Client: This site on a Bacteroidota thioredoxin mixes greasy side chains with both kinds of charge. How should a nanobody meet such a surface?

The target is: MTKNMEMEKELLATVNDYQDLIEKEDAVLIYFYNDNCAPCLSLRPKVIDLIDGQFPKIKMVLSDSLAQPEVTAHFGAFSNPTLILFFGGREYRRESKYISIPQLAQTIERPYTMLFSN

The starting nanobody is: QVQLQESGGGLVQPGGSLRLSCAASGTTARLLYMGWYRQAPGKERELVASITVGGITEYAESVEGRFTISRDNVKNTLYLQMNSLKPEDTAMYYCRDILFDSWGQGTQVTVSS

Folding the sequences together gives this model.
């Protein structure tokens, strides 16, 4: 099935926009990529599928690590890809470079289940 | 960063009640998943009760029906109401921010020797 080209996740504009989201939402995932990073582009739809399919209460947003250098610097997301998971306004986990979807799912599942699954 | 401070422990007779409090400070972050743990002399630290920011609770079998965990989301304060206390409830009680593995220093509960 060709997915309806899974709804594109939002890029925000400023460091404050990302920080406001992190503080507002119970769970946020920021995915850092750029168009020169083939692994980032290959992995991105798989992370989107995982979040939308198994962890829909996580608000996932994107950041282009080359187009948004202030955001990259603020979060220290200098490896590509990088993803950072936040709960309650605090960084819970980050993964860089060699990201396994099954391992990411395991990392998310326990806190997600404890917070949202009733 | 987050600092957890327990209070409300003390000496009580069997059948008595205590209410423990845990105040969080040092952060404006929301504490999404909190718990009470206890450690009796010579034993492993064990979960007593936990609660999410949404009010979902879990209890150890040994305290279910006697203890009630609750929280004030505005104050980021955690409570443990302990009723029908038994000598085997004697322990140091610790507050924990479970997701981030931050612990308080503990408050002693002693149920009459």
């Amino acid at each position: 099935m060709t997915k309806n080209m899974e709804m594109e996740k939002e890029l925000l504009a400023t460091v404050n926009d990302y920080q406001d989201l992190i503080e507002k939402e119970d769970a946020v995932l920021i995915y850092f990529y750029n168009d020169n990073c083939a692994p980032c582009l290959s992995l991105r739809p798989k992370v989107i599928d995982l979040i939308d399919g198994q962890f829909p209460k996580i608000k996932m947003v994107l950041s282009d690590s080359l187009a948004q250098p202030e955001v990259t610097a603020h979060f220290g997301a200098f490896s590509n890809p990088t993803l950072i998971l936040f709960f309650g306004g605090r960084e819970y986990r980050r993964e860089s470079k060699y990201i396994s979807i099954p391992q990411l799912a395991q990392t998310i599942e326990r806190p997600y289940t404890m917070l949202f699954s009733n | 960063q987050v600092q957890l401070q327990e209070s409300g422990g003390g000496l009580v007779q069997p059948g008595g009640s205590l209410r423990l409090s845990c105040a969080a400070s040092g952060t404006t972050a929301r504490l999404l998943y909190m718990g009470w743990y206890r450690q009796a002399p010579g034993k492993e630290r064990e979960l007593v009760a936990s609660i999410t920011v949404g009010g979902i609770t879990e209890y150890a079998e040994s305290v279910e029906g006697r203890f009630t965990i609750s929280r004030d989301n505005v104050k980021n304060t955690l409570y443990l109401q302990m009723n029908s206390l038994k000598p085997e409830d004697t322990a140091m009680y610790y507050c924990r921010d479970i997701l981030f593995d931050s612990w308080g220093q503990g408050t002693q509960v002693t149920v009459s020797s």

Consultant: It has to cover nonpolar surface without stranding charges. Every structure and outcome here is computed, not measured. Numbering runs sequentially along each chain, and each round builds on the best design so far.

Client: Round one is L31R and L99F. The binder's Leu31 grazes target Arg90, while Leu99 in CDR3 rests against target Phe87, Tyr92, Pro111 and Leu115.

Consultant: The model finds this much less likely to bind and cannot place it reliably. Phenylalanine may crowd that nonpolar patch, or arginine may repel Arg90.

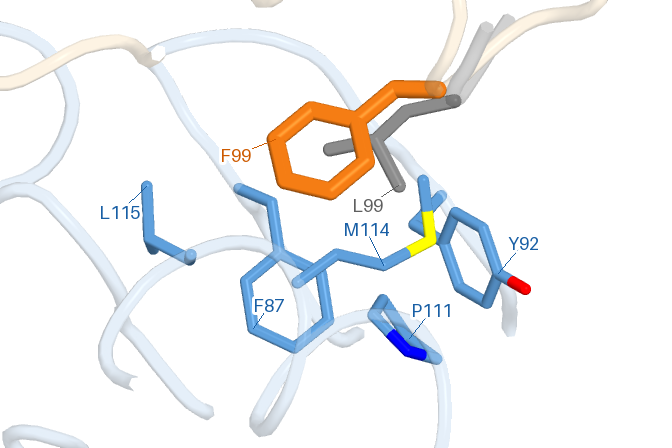
L99F beside target Phe87, Tyr92, Pro111 and Leu115, with the old side chain gray, the new one orange and target residues blue. Here and below, any dashes link polar atoms that lie close in one sampled model; a bond that most other predictions lack is treated as absent in the text.

Client: What about A29G and R30K in CDR1? Ala29 touches target Arg90. Arg30 forms a salt bridge with target Asp26 and hydrogen-bonds to the backbones of Glu23, Glu25 and Gly88.

Consultant: Predicted binding is about unchanged, so neither stays. Lys30 keeps the Asp26 and Gly88 links and gains a backbone bond to Arg90, but loses Glu23 and Glu25. Gly29 barely reaches the target. Keeping the positive charge may be enough.

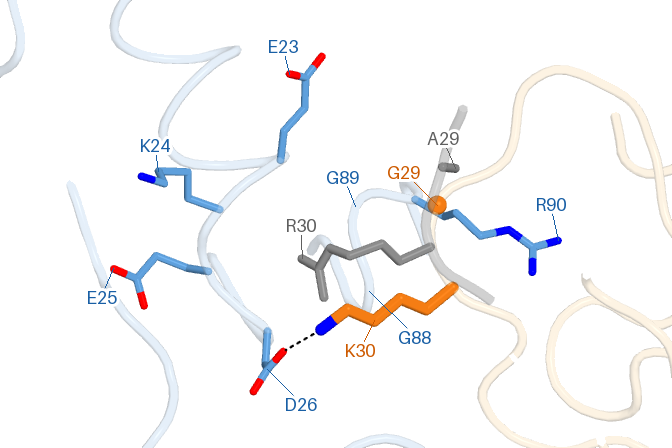
R30K and A29G near target Glu23, Glu25, Asp26, Gly88 and Arg90.

Client: Next come L32W, D97S and L99F. Leu32 lies against target Asp26, Phe87, Gly88 and Leu115, Asp97 pairs with Arg90, and Leu99 covers its nonpolar patch.

Consultant: Binding becomes much less likely, by the model, with no dependable pose. Two bulkier residues and a lost salt bridge are all suspects.

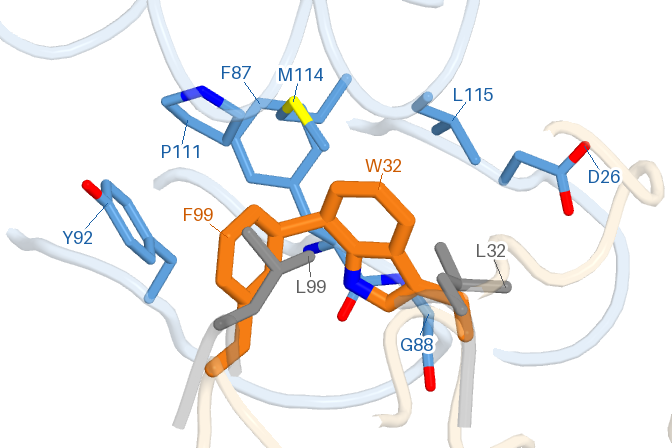
L32W and L99F among target Asp26, Phe87, Tyr92 and Leu115.

Client: And R30E with F100S? Arg30 holds target Asp26, and Phe100 in CDR3 lies along the target strand at Arg90, Glu91 and Tyr92.

Consultant: This too is much less likely to bind, and the model settles on no pose. Glutamate would face an acidic patch, while serine would give up the ring's broad contact.

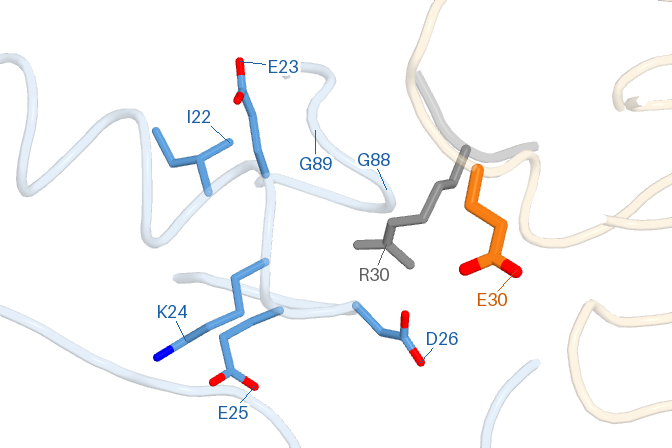
R30E laid onto the earlier design's pose, near target Glu23, Glu25 and Asp26.

Client: What does L31N do alone? Leu31 only brushes target Arg90.

Consultant: It is about as likely to bind, by the model, and is not kept. Asn31 is equally peripheral, though the binder's Phe100 adds contact with target Phe87. Leucine seems dispensable here.

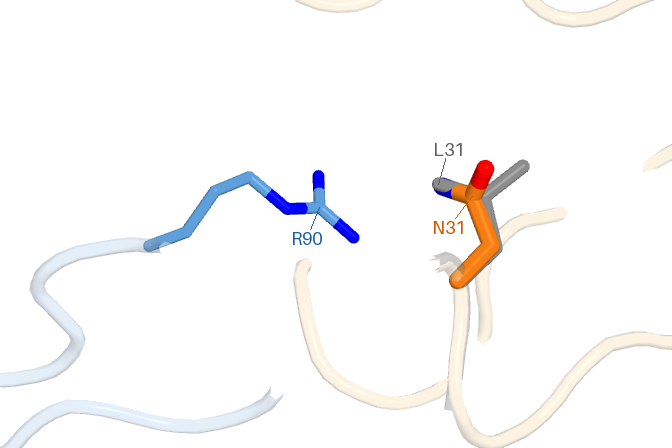
L31N beside target Arg90.

Client: Now E58Q and F100T. Glu58 in CDR2 skims target Met114, and Phe100 covers Arg90 through Tyr92.

Consultant: The model rates it much less likely to bind and offers no trustworthy pose. Since Glu58 contributes little contact, losing the ring is the likelier cause.

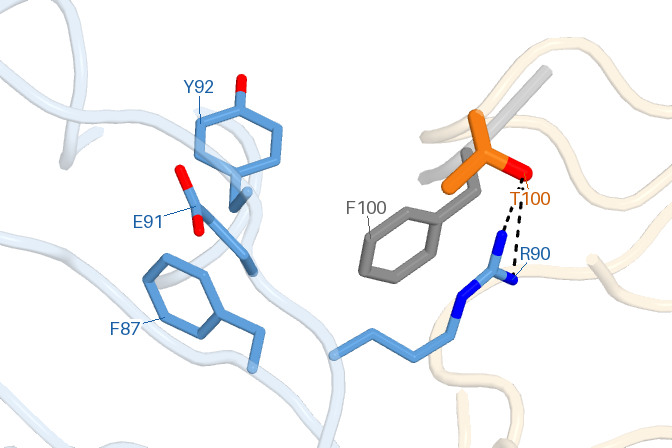
F100T beside target Phe87, Arg90, Glu91 and Tyr92.

Client: How about L31A and I56S? Leu31 grazes target Arg90, and Ile56 in CDR2 leans on the target's last residue, Asn118.

Consultant: This one is more likely to bind, by the model, and both edits carry forward. Ala31 and Ser56 touch the target only lightly, while binder Val2 now meets Arg90 and Phe100 meets Phe87. Trimming the rim may let the binder seat better, though neither edit can claim the credit.

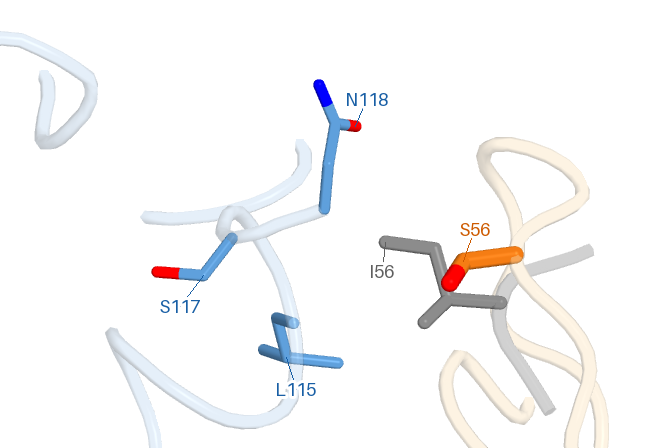
I56S near target Leu115, Ser117 and Asn118.

Client: Then Y33V, in CDR1. Tyr33 rests on target Met114.

Consultant: The model judges it more likely to bind, so it stays. Val33 contacts both Met114 and Leu115. Binder Ile98 reaches Met114 and Ser56 hydrogen-bonds to Asn118's backbone, although Leu99 leaves Leu115. A compact nonpolar side chain apparently fits this helix better than a long aromatic one.

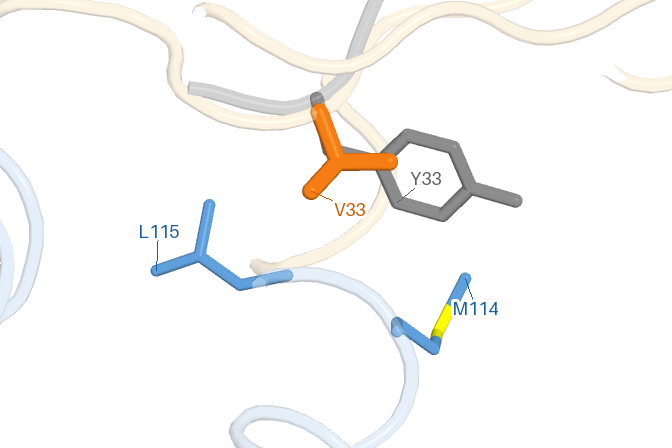
Y33V against target Met114 and Leu115.

Client: What of A29G by itself? Ala29 still touches target Arg90.

Consultant: The predicted chance of binding hardly moves, and alanine remains. Gly29 just skims Gly88 and Arg90, and binder Ser56 loses its hydrogen bond. The methyl group seems to matter little.

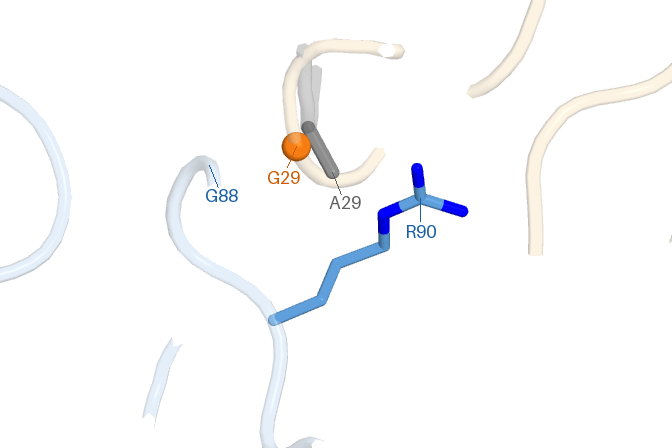
A29G near target Gly88 and Arg90.

Client: Next are A31G and S56I. Ala31 brushes target Arg90, and Ser56 bonds to the backbone of Asn118.

Consultant: By the model, binding is less likely. Ile56 touches Asn118 but has no hydroxyl for that bond. Gly31 remains peripheral and may loosen its loop, so either could contribute.

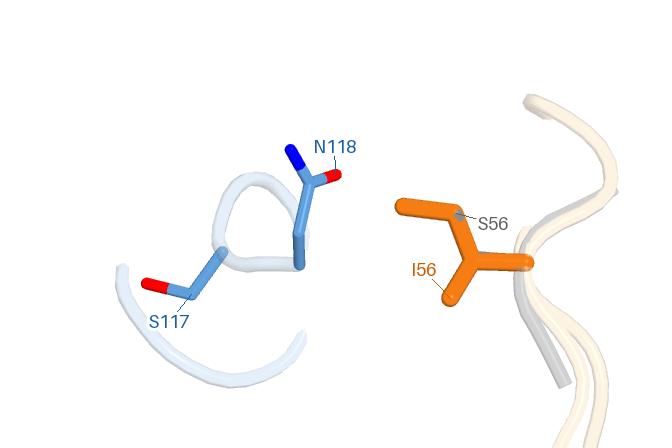
S56I beside target Ser117 and Asn118.

Client: And S56G with F100S? Ser56 has that same bond, and Phe100 contacts target Phe87 and Arg90 through Tyr92.

Consultant: That is much less likely to bind, with no convincing pose from the model. Every small polar replacement of Phe100 has gone this way, which implicates the ring, although each came with another edit.

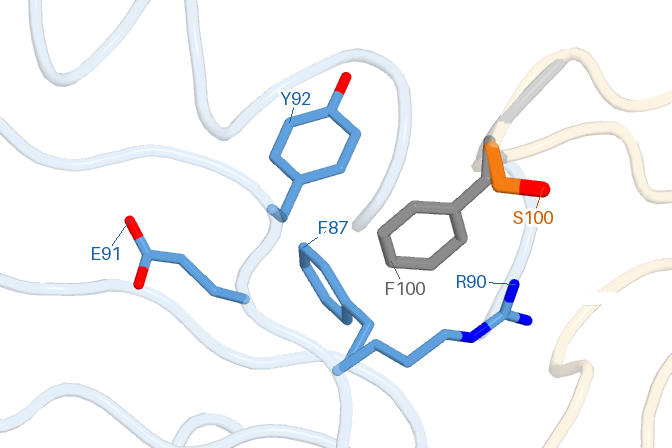
F100S laid onto the earlier design's pose, beside target Phe87, Arg90, Glu91 and Tyr92.

Client: What about A29I and V53R? Ala29 meets target Arg90, while Val53 in CDR2 scarcely reaches Asp26 and Leu115.

Consultant: The model makes binding much less likely. Ile29 finds no stable contact. Arg53 pairs with Asp26, while binder Arg30 loses that partner and its backbone bonds to Glu23 and Glu25, pairing with Glu23 instead. The new salt bridge may simply displace a better arrangement.

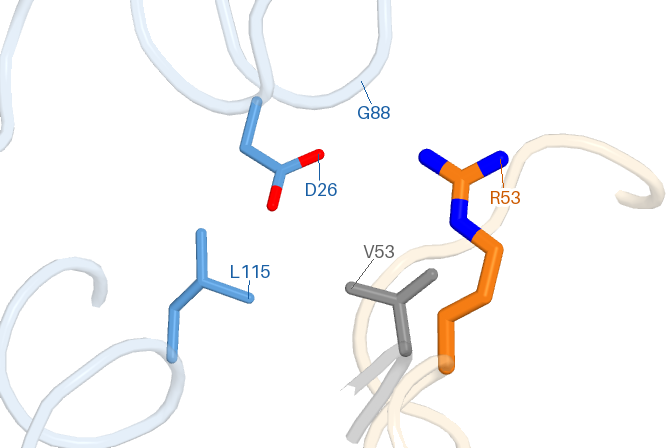
V53R near target Asp26, Gly88 and Leu115.

Client: Now A29E and R30Y. Ala29 touches target Arg90, and Arg30 has its Asp26 salt bridge and several backbone bonds.

Consultant: This is also much less likely to bind, by the model. Glu29 lies against Gly89 without pairing with Arg90. Tyr30 hydrogen-bonds to Asp26 and touches Gly88, but the salt bridge and backbone bonds vanish. A neutral ring is probably a poor partner for this acidic patch.

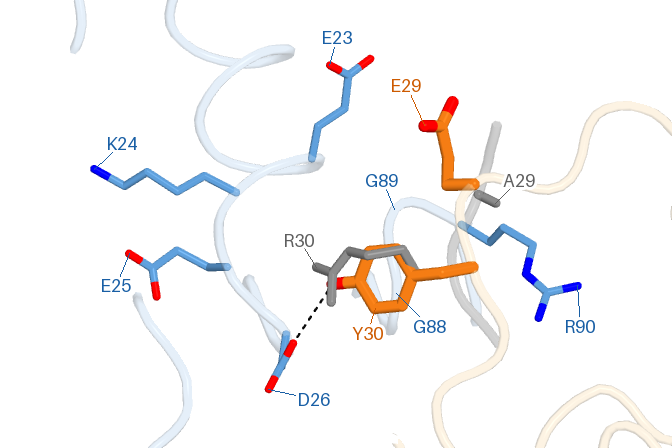
R30Y and A29E near target Asp26, Gly88, Gly89 and Arg90.

Client: How do T27L, A29G and I98E fare? Thr27 in CDR1 has no consistent contact, Ala29 touches target Arg90, and Ile98 in CDR3 touches Met114.

Consultant: Together they are more likely to bind, by the model, and all three are kept. Leu27 lies against Arg90, while Gly29 barely reaches it. Glu98 forms a salt bridge with target Arg110 and still touches Met114. A29G alone made little difference, so the two new contacts plausibly explain the gain.

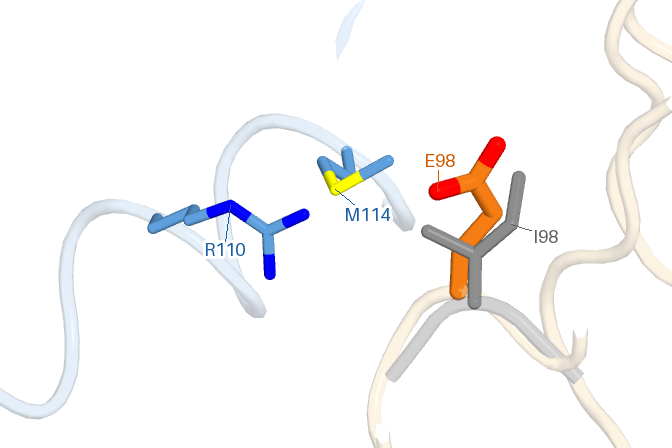
I98E beside target Arg110 and Met114.

Client: Then L27I, G29I and R30L. Leu27 rests on target Arg90, Gly29 skims Gly88 and Arg90, and Arg30 holds Asp26 and nearby backbone.

Consultant: The model finds binding much less likely and yields no reliable pose. Leucine cannot replace arginine's charge or side-chain hydrogen bonds, and the branched isoleucines may also distort the loop.

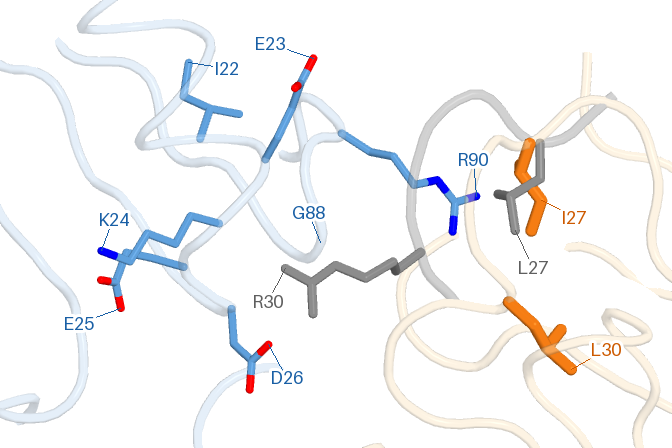
R30L and L27I laid onto the earlier design's pose, near target Glu23, Asp26 and Arg90.

Client: And G29I with A31P? Both old residues only brush target Arg90, with Gly29 also near Gly88.

Consultant: It is less likely to bind, by the model. Ile29 gains contact with Gly89 and Arg90, and Pro31 stays peripheral, but binder Leu27 and Arg30 lose their links to Arg90. Added bulk or proline's rigidity may shift CDR1.

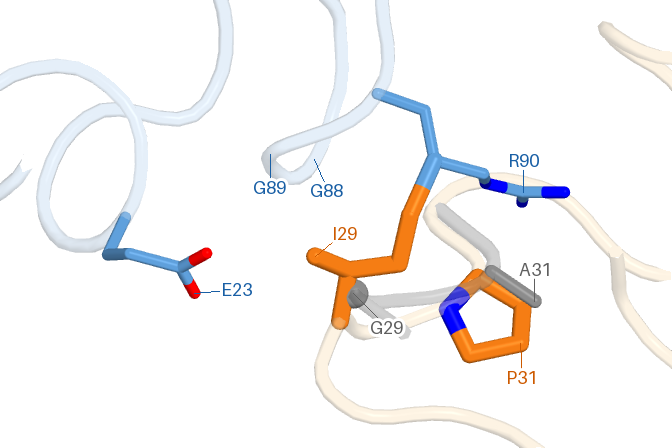
G29I and A31P near target Gly88, Gly89 and Arg90.

Client: Which design comes out best?

Consultant: The one carrying T27L, A29G, L31A, Y33V, I56S and I98E. By the model, it is much more likely to bind than the start, and its interface is confidently predicted.

Its sequence is: QVQLQESGGGLVQPGGSLRLSCAASGLTGRALVMGWYRQAPGKERELVASITVGGSTEYAESVEGRFTISRDNVKNTLYLQMNSLKPEDTAMYYCRDELFDSWGQGTQVTVSS

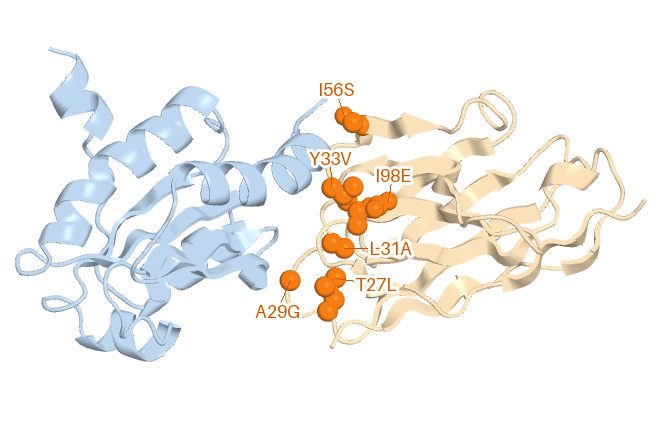
The whole final complex, with the target pale blue, the binder pale orange and side chains that differ from the start as orange spheres.

Client: So what does this target want?

Consultant: The predictions favor matched charges around a nonpolar center. Binder position 30 suits arginine, or perhaps lysine, facing target Asp26. Acidic residues at 97 and 98 meet target Arg90 and Arg110, though binder Arg96 remains close to Arg110's like charge.

Binder Leu32, Val33 and Leu99 cover the patch formed by target Phe87, Pro111, Met114 and Leu115. Phe100 lies along the target strand, and Leu27 rests on Arg90. Small residues suit binder positions 29, 31 and 56, although Ser56 has no firm contact in the final design.

The predictions argue against removing the positive charge at 30 or the ring at 100, enlarging 29, 32 or 99, or adding a rival for Asp26 at 53. Those warnings all come from combined edits, so they are less certain than the isolated gain from valine at 33.